Client: What is the target, and where does the binder sit?

Consultant: It is a symmetrical bis(5'-nucleosyl)-tetraphosphatase from Bacillota, possibly just one domain of it. The binder, a nanobody, covers a mostly helical surface with some adjoining loop residues.

Client: The target sequence is: MANYQEILAARLSEKRYLHSLGVAGTAARLASKNKVDPEQARLAGLLHDYARDLPPGELLTLAAGAGLITCELERRLPILLHGPVGALLIKQDLGIKDRAVLQAVARHTVGAVAMTALDKIIYLADVIEPERRFPGVEELRRLAAADLNAALLKAFETSILYLVGKGQPLHPVTIEARNYLLLSGQEETSA

The starting nanobody, numbered sequentially along its chain, is: DVQLVESGGGVVQPGGSLRLSCVASGYTVSDAVSGWYRQAPGKEREKVAHILTPSRILYADSAKGRFTISRDESKNTVYLQMNSLRPEDTAAYYCRAILFSTYEHYWGQGTLVTVSS

Computed backbone of the complex, before any changes:
Amino acid sequence: MANYQEILAARLSEKRYLHSLGVAGTAARLASKNKVDPEQARLAGLLHDYARDLPPGELLTLAAGAGLITCELERRLPILLHGPVGALLIKQDLGIKDRAVLQAVARHTVGAVAMTALDKIIYLADVIEPERRFPGVEELRRLAAADLNAALLKAFETSILYLVGKGQPLHPVTIEARNYLLLSGQEETSA
Amino acid sequence: DVQLVESGGGVVQPGGSLRLSCVASGYTVSDAVSGWYRQAPGKEREKVAHILTPSRILYADSAKGRFTISRDESKNTVYLQMNSLRPEDTAAYYCRAILFSTYEHYWGQGTLVTVSS
């Protein structure tokens, strides 16, 4: 296995490196509890922020060149592109060919409609890994241990409320992802 | 089982030195992030130093130039050499490990450092 710890330590700030290790471990634990391959989740979690510390202009150039920009908000806030650009670069630089891993990395920034179990695990692990410190994170960690979908729904809602409270824009896909999860849960419980 | 045991704390005068040790068992120290943290009374626990990889060693601003983190693989021990100690360095000091095999986090029980005139 490639020495991802050295590659990431050279590429990321201290904060992002430790965060990436935390997401890898959290994702593996969530995967084990949810019948997803823990090594696949560990890899996706470890690499999810590969492009996080790239300058905004570089994020834009790479995303534009690969056709990854989906809306004007991403042009104004290039940090929203670090998931899709990260997936591009881990494939290009590290030879990652596992489509599920690449997808989970790409979708971790804003979510997606109809997320796979791996997609959900990586998004949630990004929010609850041990370096995260915000009001309510311990409660979210306990919920995650019991119910992946309930925890993910709460994670989306926490993110949305936080951004609104800070006067920050919302990516439309995050809202669609939350609604999809909410409405799918209503169908499952009504059976 | 993973265990981290700190030692070397004590009472020292300002300007003095101490060497903290953290003996690890259940893993090899080179296969993990190694760190030292501290917590002063009434304050949040804060980073003092990390060995992220052999080539990436980082210090809190308050520790730069005075503290050195190192490790000895033959003794499976992580050290914090603390020089030019100040009263504001008074805290409980904790060893931390994040294993590369699992990315699980481990903490020692702490060792007390008191710097007083």

How do they meet?

Consultant: The structures and binding outcomes here are all computed, and none has been measured. The binder's CDR2 lies along target residues Q5 to L18, with framework K47 and CDR2 H50 both engaging the target's E14. CDR3 covers the target's hydrophobic L21 and reaches the charged R29 and E131.

Client: Suppose R96H were introduced into the binder. What would happen to its binding?

Consultant: It would probably weaken. R96 in CDR3 forms a salt bridge with the target's E131, whereas the shorter, mostly neutral histidine holds no lasting contact. Losing that charge pair is the likely cost, though binder K47 also stops packing against E14.

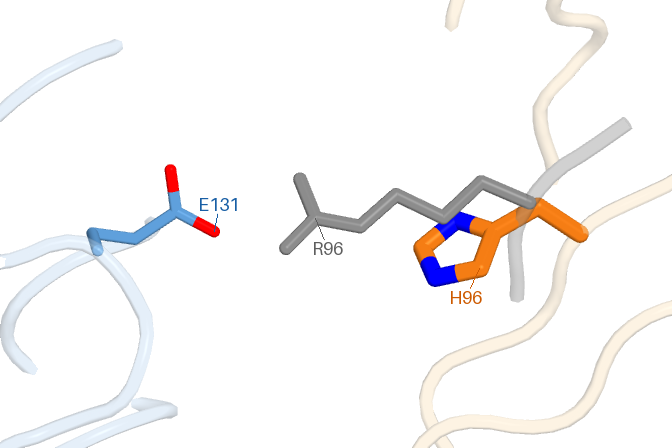
R96H near E131, with the old side chain in gray, the new one in orange and target residues in blue. Each close-up shows one of several predicted models, with close polar atoms joined by dashes; the text follows the consensus of the predictions, so the two can differ.

Client: Is the L52F variant a stronger binder?

Consultant: No, it's predicted to be much weaker. L52 in CDR2 nestles against the target's E14, Y17 and L18. With phenylalanine the complex cannot be placed reliably, so crowding by the ring is only a guess.

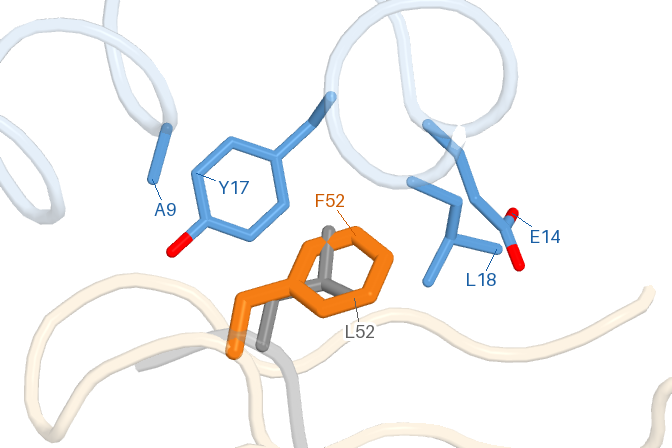
L52F with target residues A9, E14, Y17 and L18.

Client: Is binding better after L52D, or not?

Consultant: It's expected to be far worse, again with no trustworthy structure. Aspartate would replace a hydrophobic contact with a negative charge beside the target's E14, which plausibly repels it.

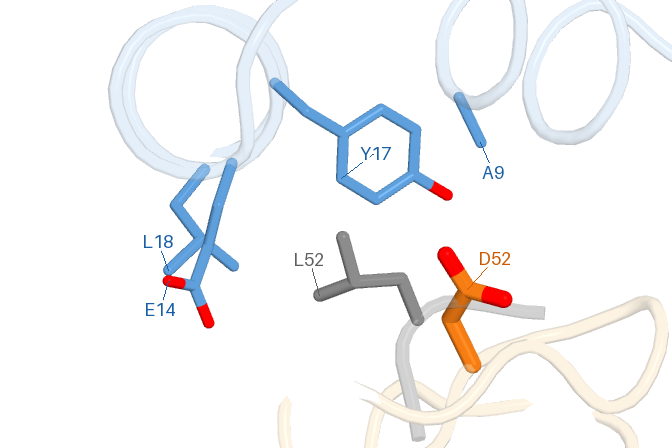
L52D laid onto the earlier design's pose, with target residues A9, E14, Y17 and L18.

Client: With V33M and L58Y together, does the design bind more tightly than the parent sequence?

Consultant: No, much less tightly, by prediction. V33 in CDR1 only grazes the target's Y17, L18 and L21, while L58 in CDR2 rests against E14. Both replacements are larger, but the binding arrangement becomes uncertain and neither can be blamed individually.

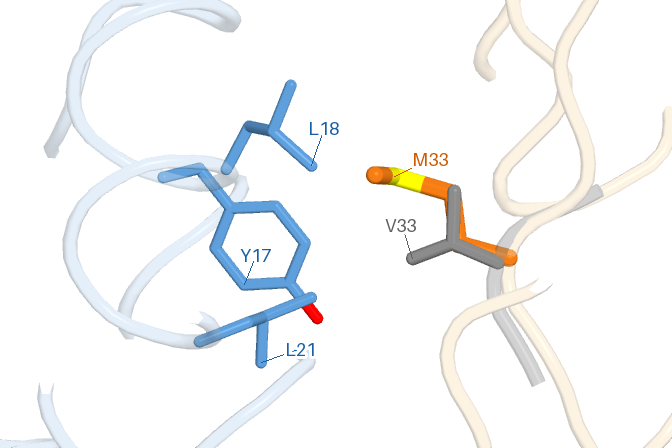
V33M with target residues Y17, L18 and L21.

Client: What would F100L do to binding?

Consultant: It would likely weaken it. F100 in CDR3 lies against the target's Q5. Leucine keeps that contact and adds L21, while binder T53 loses its packing against E6. The flat ring may suit this surface better.

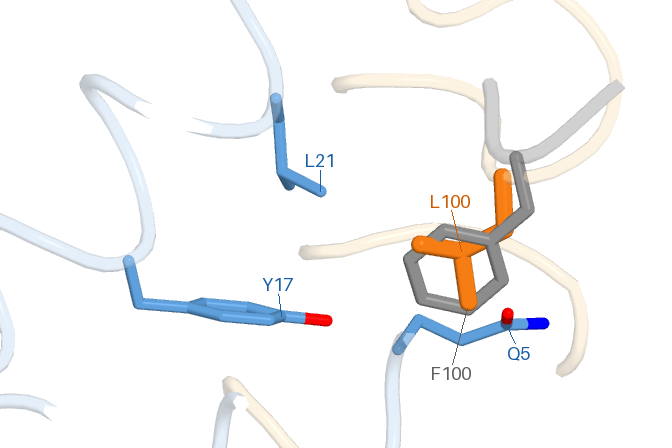
F100L with target residues Q5, Y17 and L21.

Client: Is the L58V variant a stronger binder?

Consultant: Yes, it's predicted to be stronger, and it becomes the parent sequence. Valine touches the target's E14 just as leucine does, so the contacts don't explain the gain. A compact side chain may simply fit more easily.

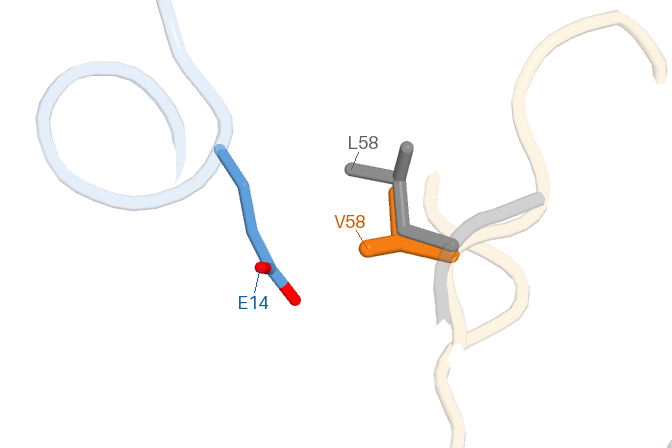
L58V with target residue E14.

Client: Does F100H improve binding, or not?

Consultant: It doesn't; the prediction is worse. Histidine keeps the target's Q5 and adds L21, and the backbones of binder S101 and T102 gain hydrogen bonds to R42 and R29, respectively. But binder L52 loses its L18 contact and backbone hydrogen bond to Y17, and Y103 its hydrogen bond to Q5. Taken with leucine's result, this suggests the position prefers a large, nonpolar ring.

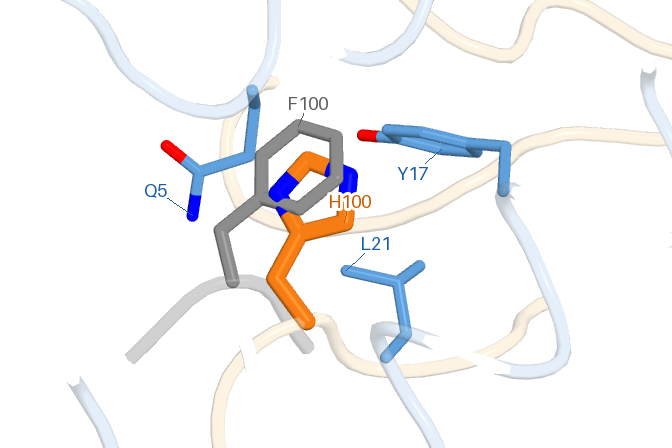
F100H with target residues Q5, Y17 and L21.

Client: Does the L52Y variant bind more tightly than the parent sequence?

Consultant: No, far less tightly in the model. Tyrosine still meets the target's E14 and Y17 and adds a hydrogen bond to E14, but gives up L18 and the backbone bond to Y17. Binder H50 loses its own hydrogen bond to E14, and K47 its packing there. The ring seems to disrupt its neighbours.

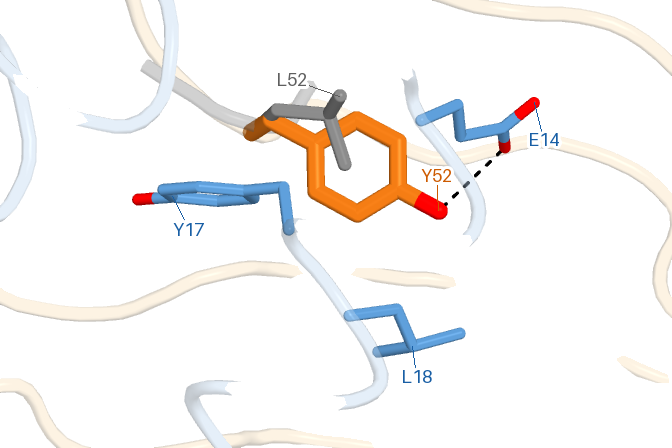
L52Y with target residues E14, Y17 and L18.

Client: Suppose L52Y came together with R56S. What would happen?

Consultant: Binding would probably weaken sharply. R56 in CDR2 hydrogen-bonds to the target's backbone at A9 and L12, a long reach for serine. No dependable structure emerges, and since L52Y alone is already very unfavorable, serine's effect is unclear.

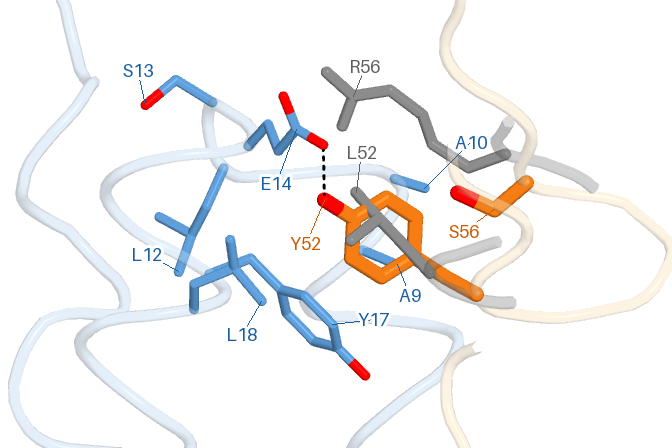
L52Y and R56S with target residues A9, A10, L12, S13, E14, Y17 and L18.

Client: Is the design with T53E and Y103H a stronger binder?

Consultant: No, it's predicted to be much weaker, with its position on the target unresolved. T53 in CDR2 touches the target's Q5 and hydrogen-bonds to E6, which could repel a glutamate. Y103 in CDR3 hydrogen-bonds to Q5 and lies against L21, A24, R42 and L46, a patch histidine would cover less fully. Either mutation could be responsible.

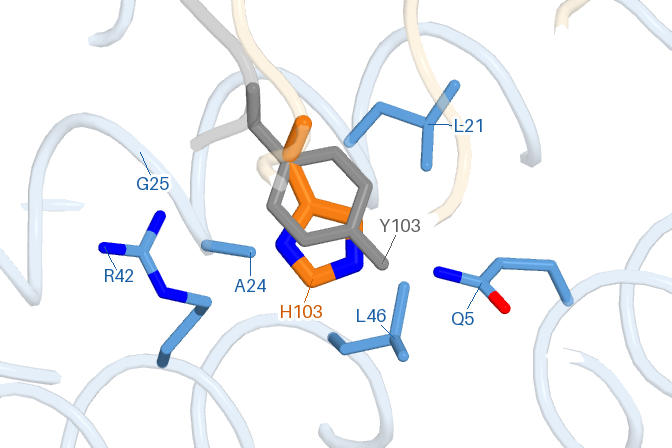
Y103H with target residues Q5, L21, A24, G25, R42 and L46.

Client: Is binding better after T53I and R56K, or not?

Consultant: Better, according to the prediction, and both join the parent sequence. Isoleucine keeps the target's Q5 and E6 and adds A9, although the hydrogen bonds to E6 from binder positions 53 and 55 disappear. Lysine preserves the bonds to the A9 and L12 backbone and also leans against A9. Covering that small hydrophobic residue may help, but this design cannot divide the credit.

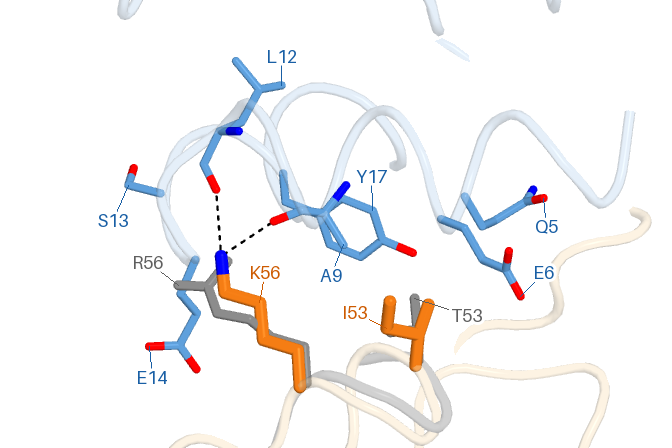
T53I and R56K with target residues Q5, E6, A9, L12, S13, E14 and Y17.

Client: Does the S101Y variant hold the target more tightly than the parent sequence?

Consultant: No, it's expected to bind far less tightly. S101 in CDR3 only brushes the target's R42. Tyrosine gains a backbone hydrogen bond there, but binder L52 loses L18 and its bond to Y17, and K56 its bond to L12. Added bulk in CDR3 may shift CDR2 out of place.

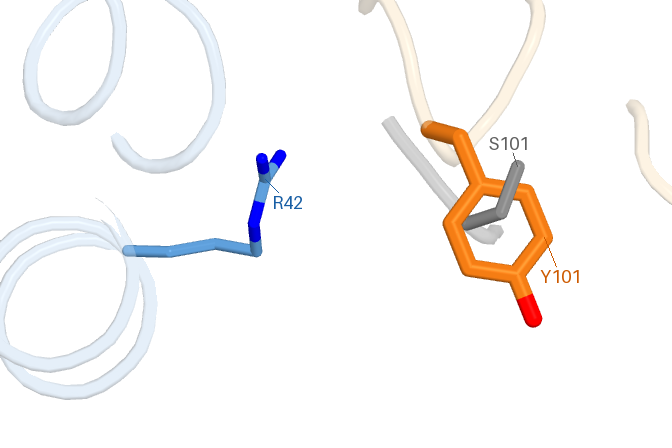
S101Y with target residue R42.

Client: If T102E were introduced, what would happen to binding?

Consultant: It would likely weaken a great deal. T102 in CDR3 skims the target's G25 and R42. Glutamate makes a salt bridge with R42 and a backbone hydrogen bond to R29. Meanwhile CDR2 rearranges: the backbone bond to the target's Y17 passes from binder L52 to I53, and the L18 contact from L52 to V33 in CDR1. The new charge pair apparently doesn't repay that shift.

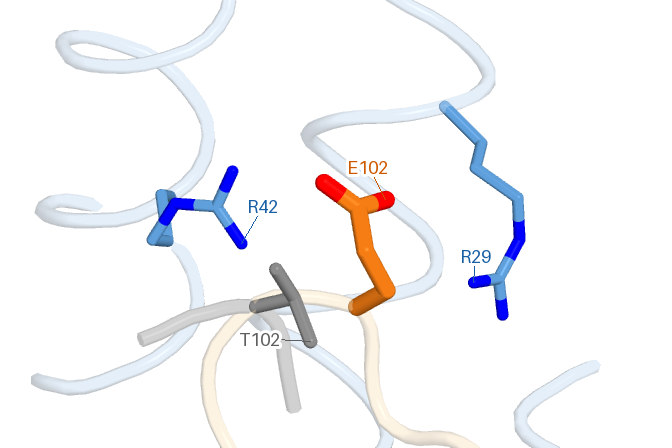
T102E with target residues R29 and R42.

Client: Is the H105F variant a stronger binder?

Consultant: Yes, it's modelled as stronger, and it becomes the parent sequence. H105 in CDR3 touches the target's P130, while phenylalanine spans G22, P130 and E131. Glycine leaves room for a ring and proline offers a nonpolar face, which probably outweighs binder K56 losing its bond to L12.

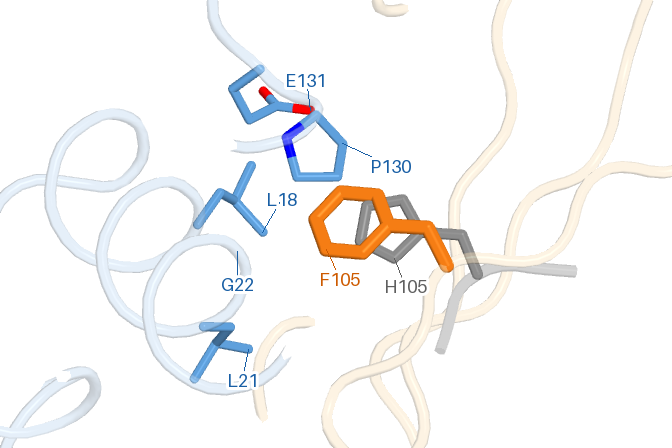
H105F with target residues L18, L21, G22, P130 and E131.

Client: Is binding better after reverting with I53T, or not?

Consultant: Not better; it's predicted to be about the same, so I53 stays. Threonine gives up the target's A9 but restores hydrogen bonding to E6, as does binder S55. The two arrangements seem to balance, hinting that R56K mattered more in the earlier pair.

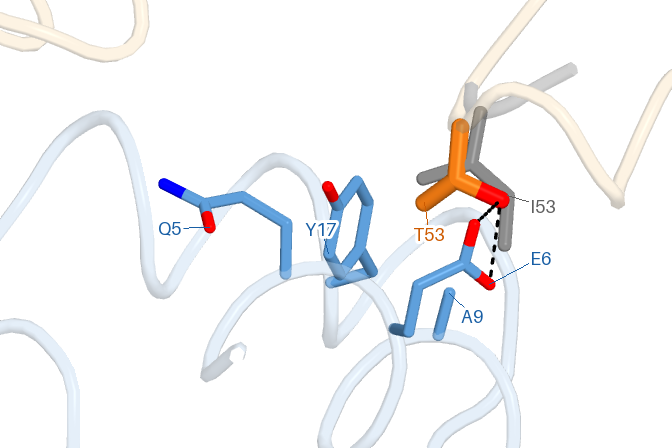
I53T with target residues Q5, E6, A9 and Y17.

Client: Does the I98L variant bind more tightly than the parent sequence?

Consultant: No, much less tightly, by prediction. Both side chains at this CDR3 position contact the target's L21, and the variant even adds contacts, including binder V33 with L18 and F100 with L21. These don't explain the drop. Isoleucine's branching near the backbone may help hold the loop's shape.

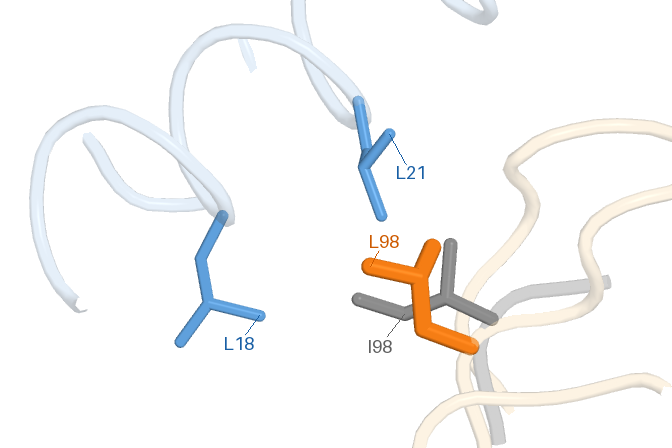
I98L with target residues L18 and L21.

Client: Suppose F105W were introduced. What would happen to binding?

Consultant: It would probably weaken. Tryptophan keeps the target's P130 and E131 but loses G22, although binder K56 regains its bond to L12. The larger ring may not settle into the same space.

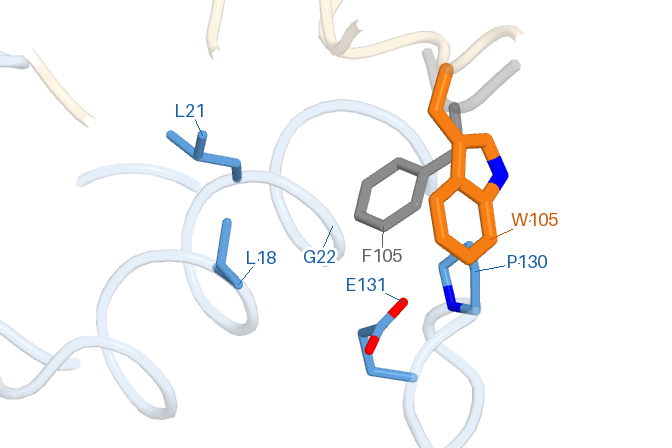
F105W with target residues L18, L21, G22, P130 and E131.

Client: Which design is best overall?

Consultant: The one carrying T53I, R56K, L58V and H105F. It is predicted to bind far better than the start, with a confidently modelled interface.

Its sequence is: DVQLVESGGGVVQPGGSLRLSCVASGYTVSDAVSGWYRQAPGKEREKVAHILIPSKIVYADSAKGRFTISRDESKNTVYLQMNSLRPEDTAAYYCRAILFSTYEFYWGQGTLVTVSS

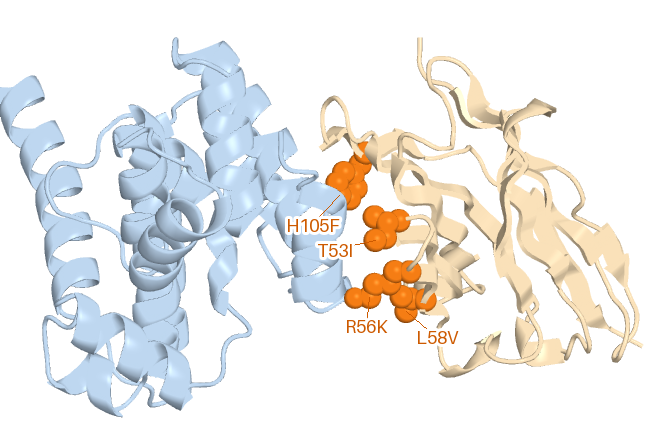
The final complex, with the target pale blue, the binder pale orange and side chains that differ from the start as orange spheres.

Client: What does this target want from a binder?

Consultant: Around the target's E14, Y17 and L18, the predictions favor leucine at binder position 52 and compact valine at 58, with K47 and H50 retained as polar partners for E14. Lysine at 56 suits the A9 backbone, and 53 accepts isoleucine or threonine.

In CDR3, they favor R96 opposite the target's E131, isoleucine at 98 against L21, and phenylalanine at both 100 and 105. Y103 on its largely hydrophobic patch and E104 paired with R29 persist, though neither is changed on its own.

They argue against aromatic rings or aspartate at 52, leucine at 98, tyrosine at 101, glutamate at 102 and tryptophan at 105. A new hydrogen bond or salt bridge appears to be a poor trade when it unsettles the binder's L52.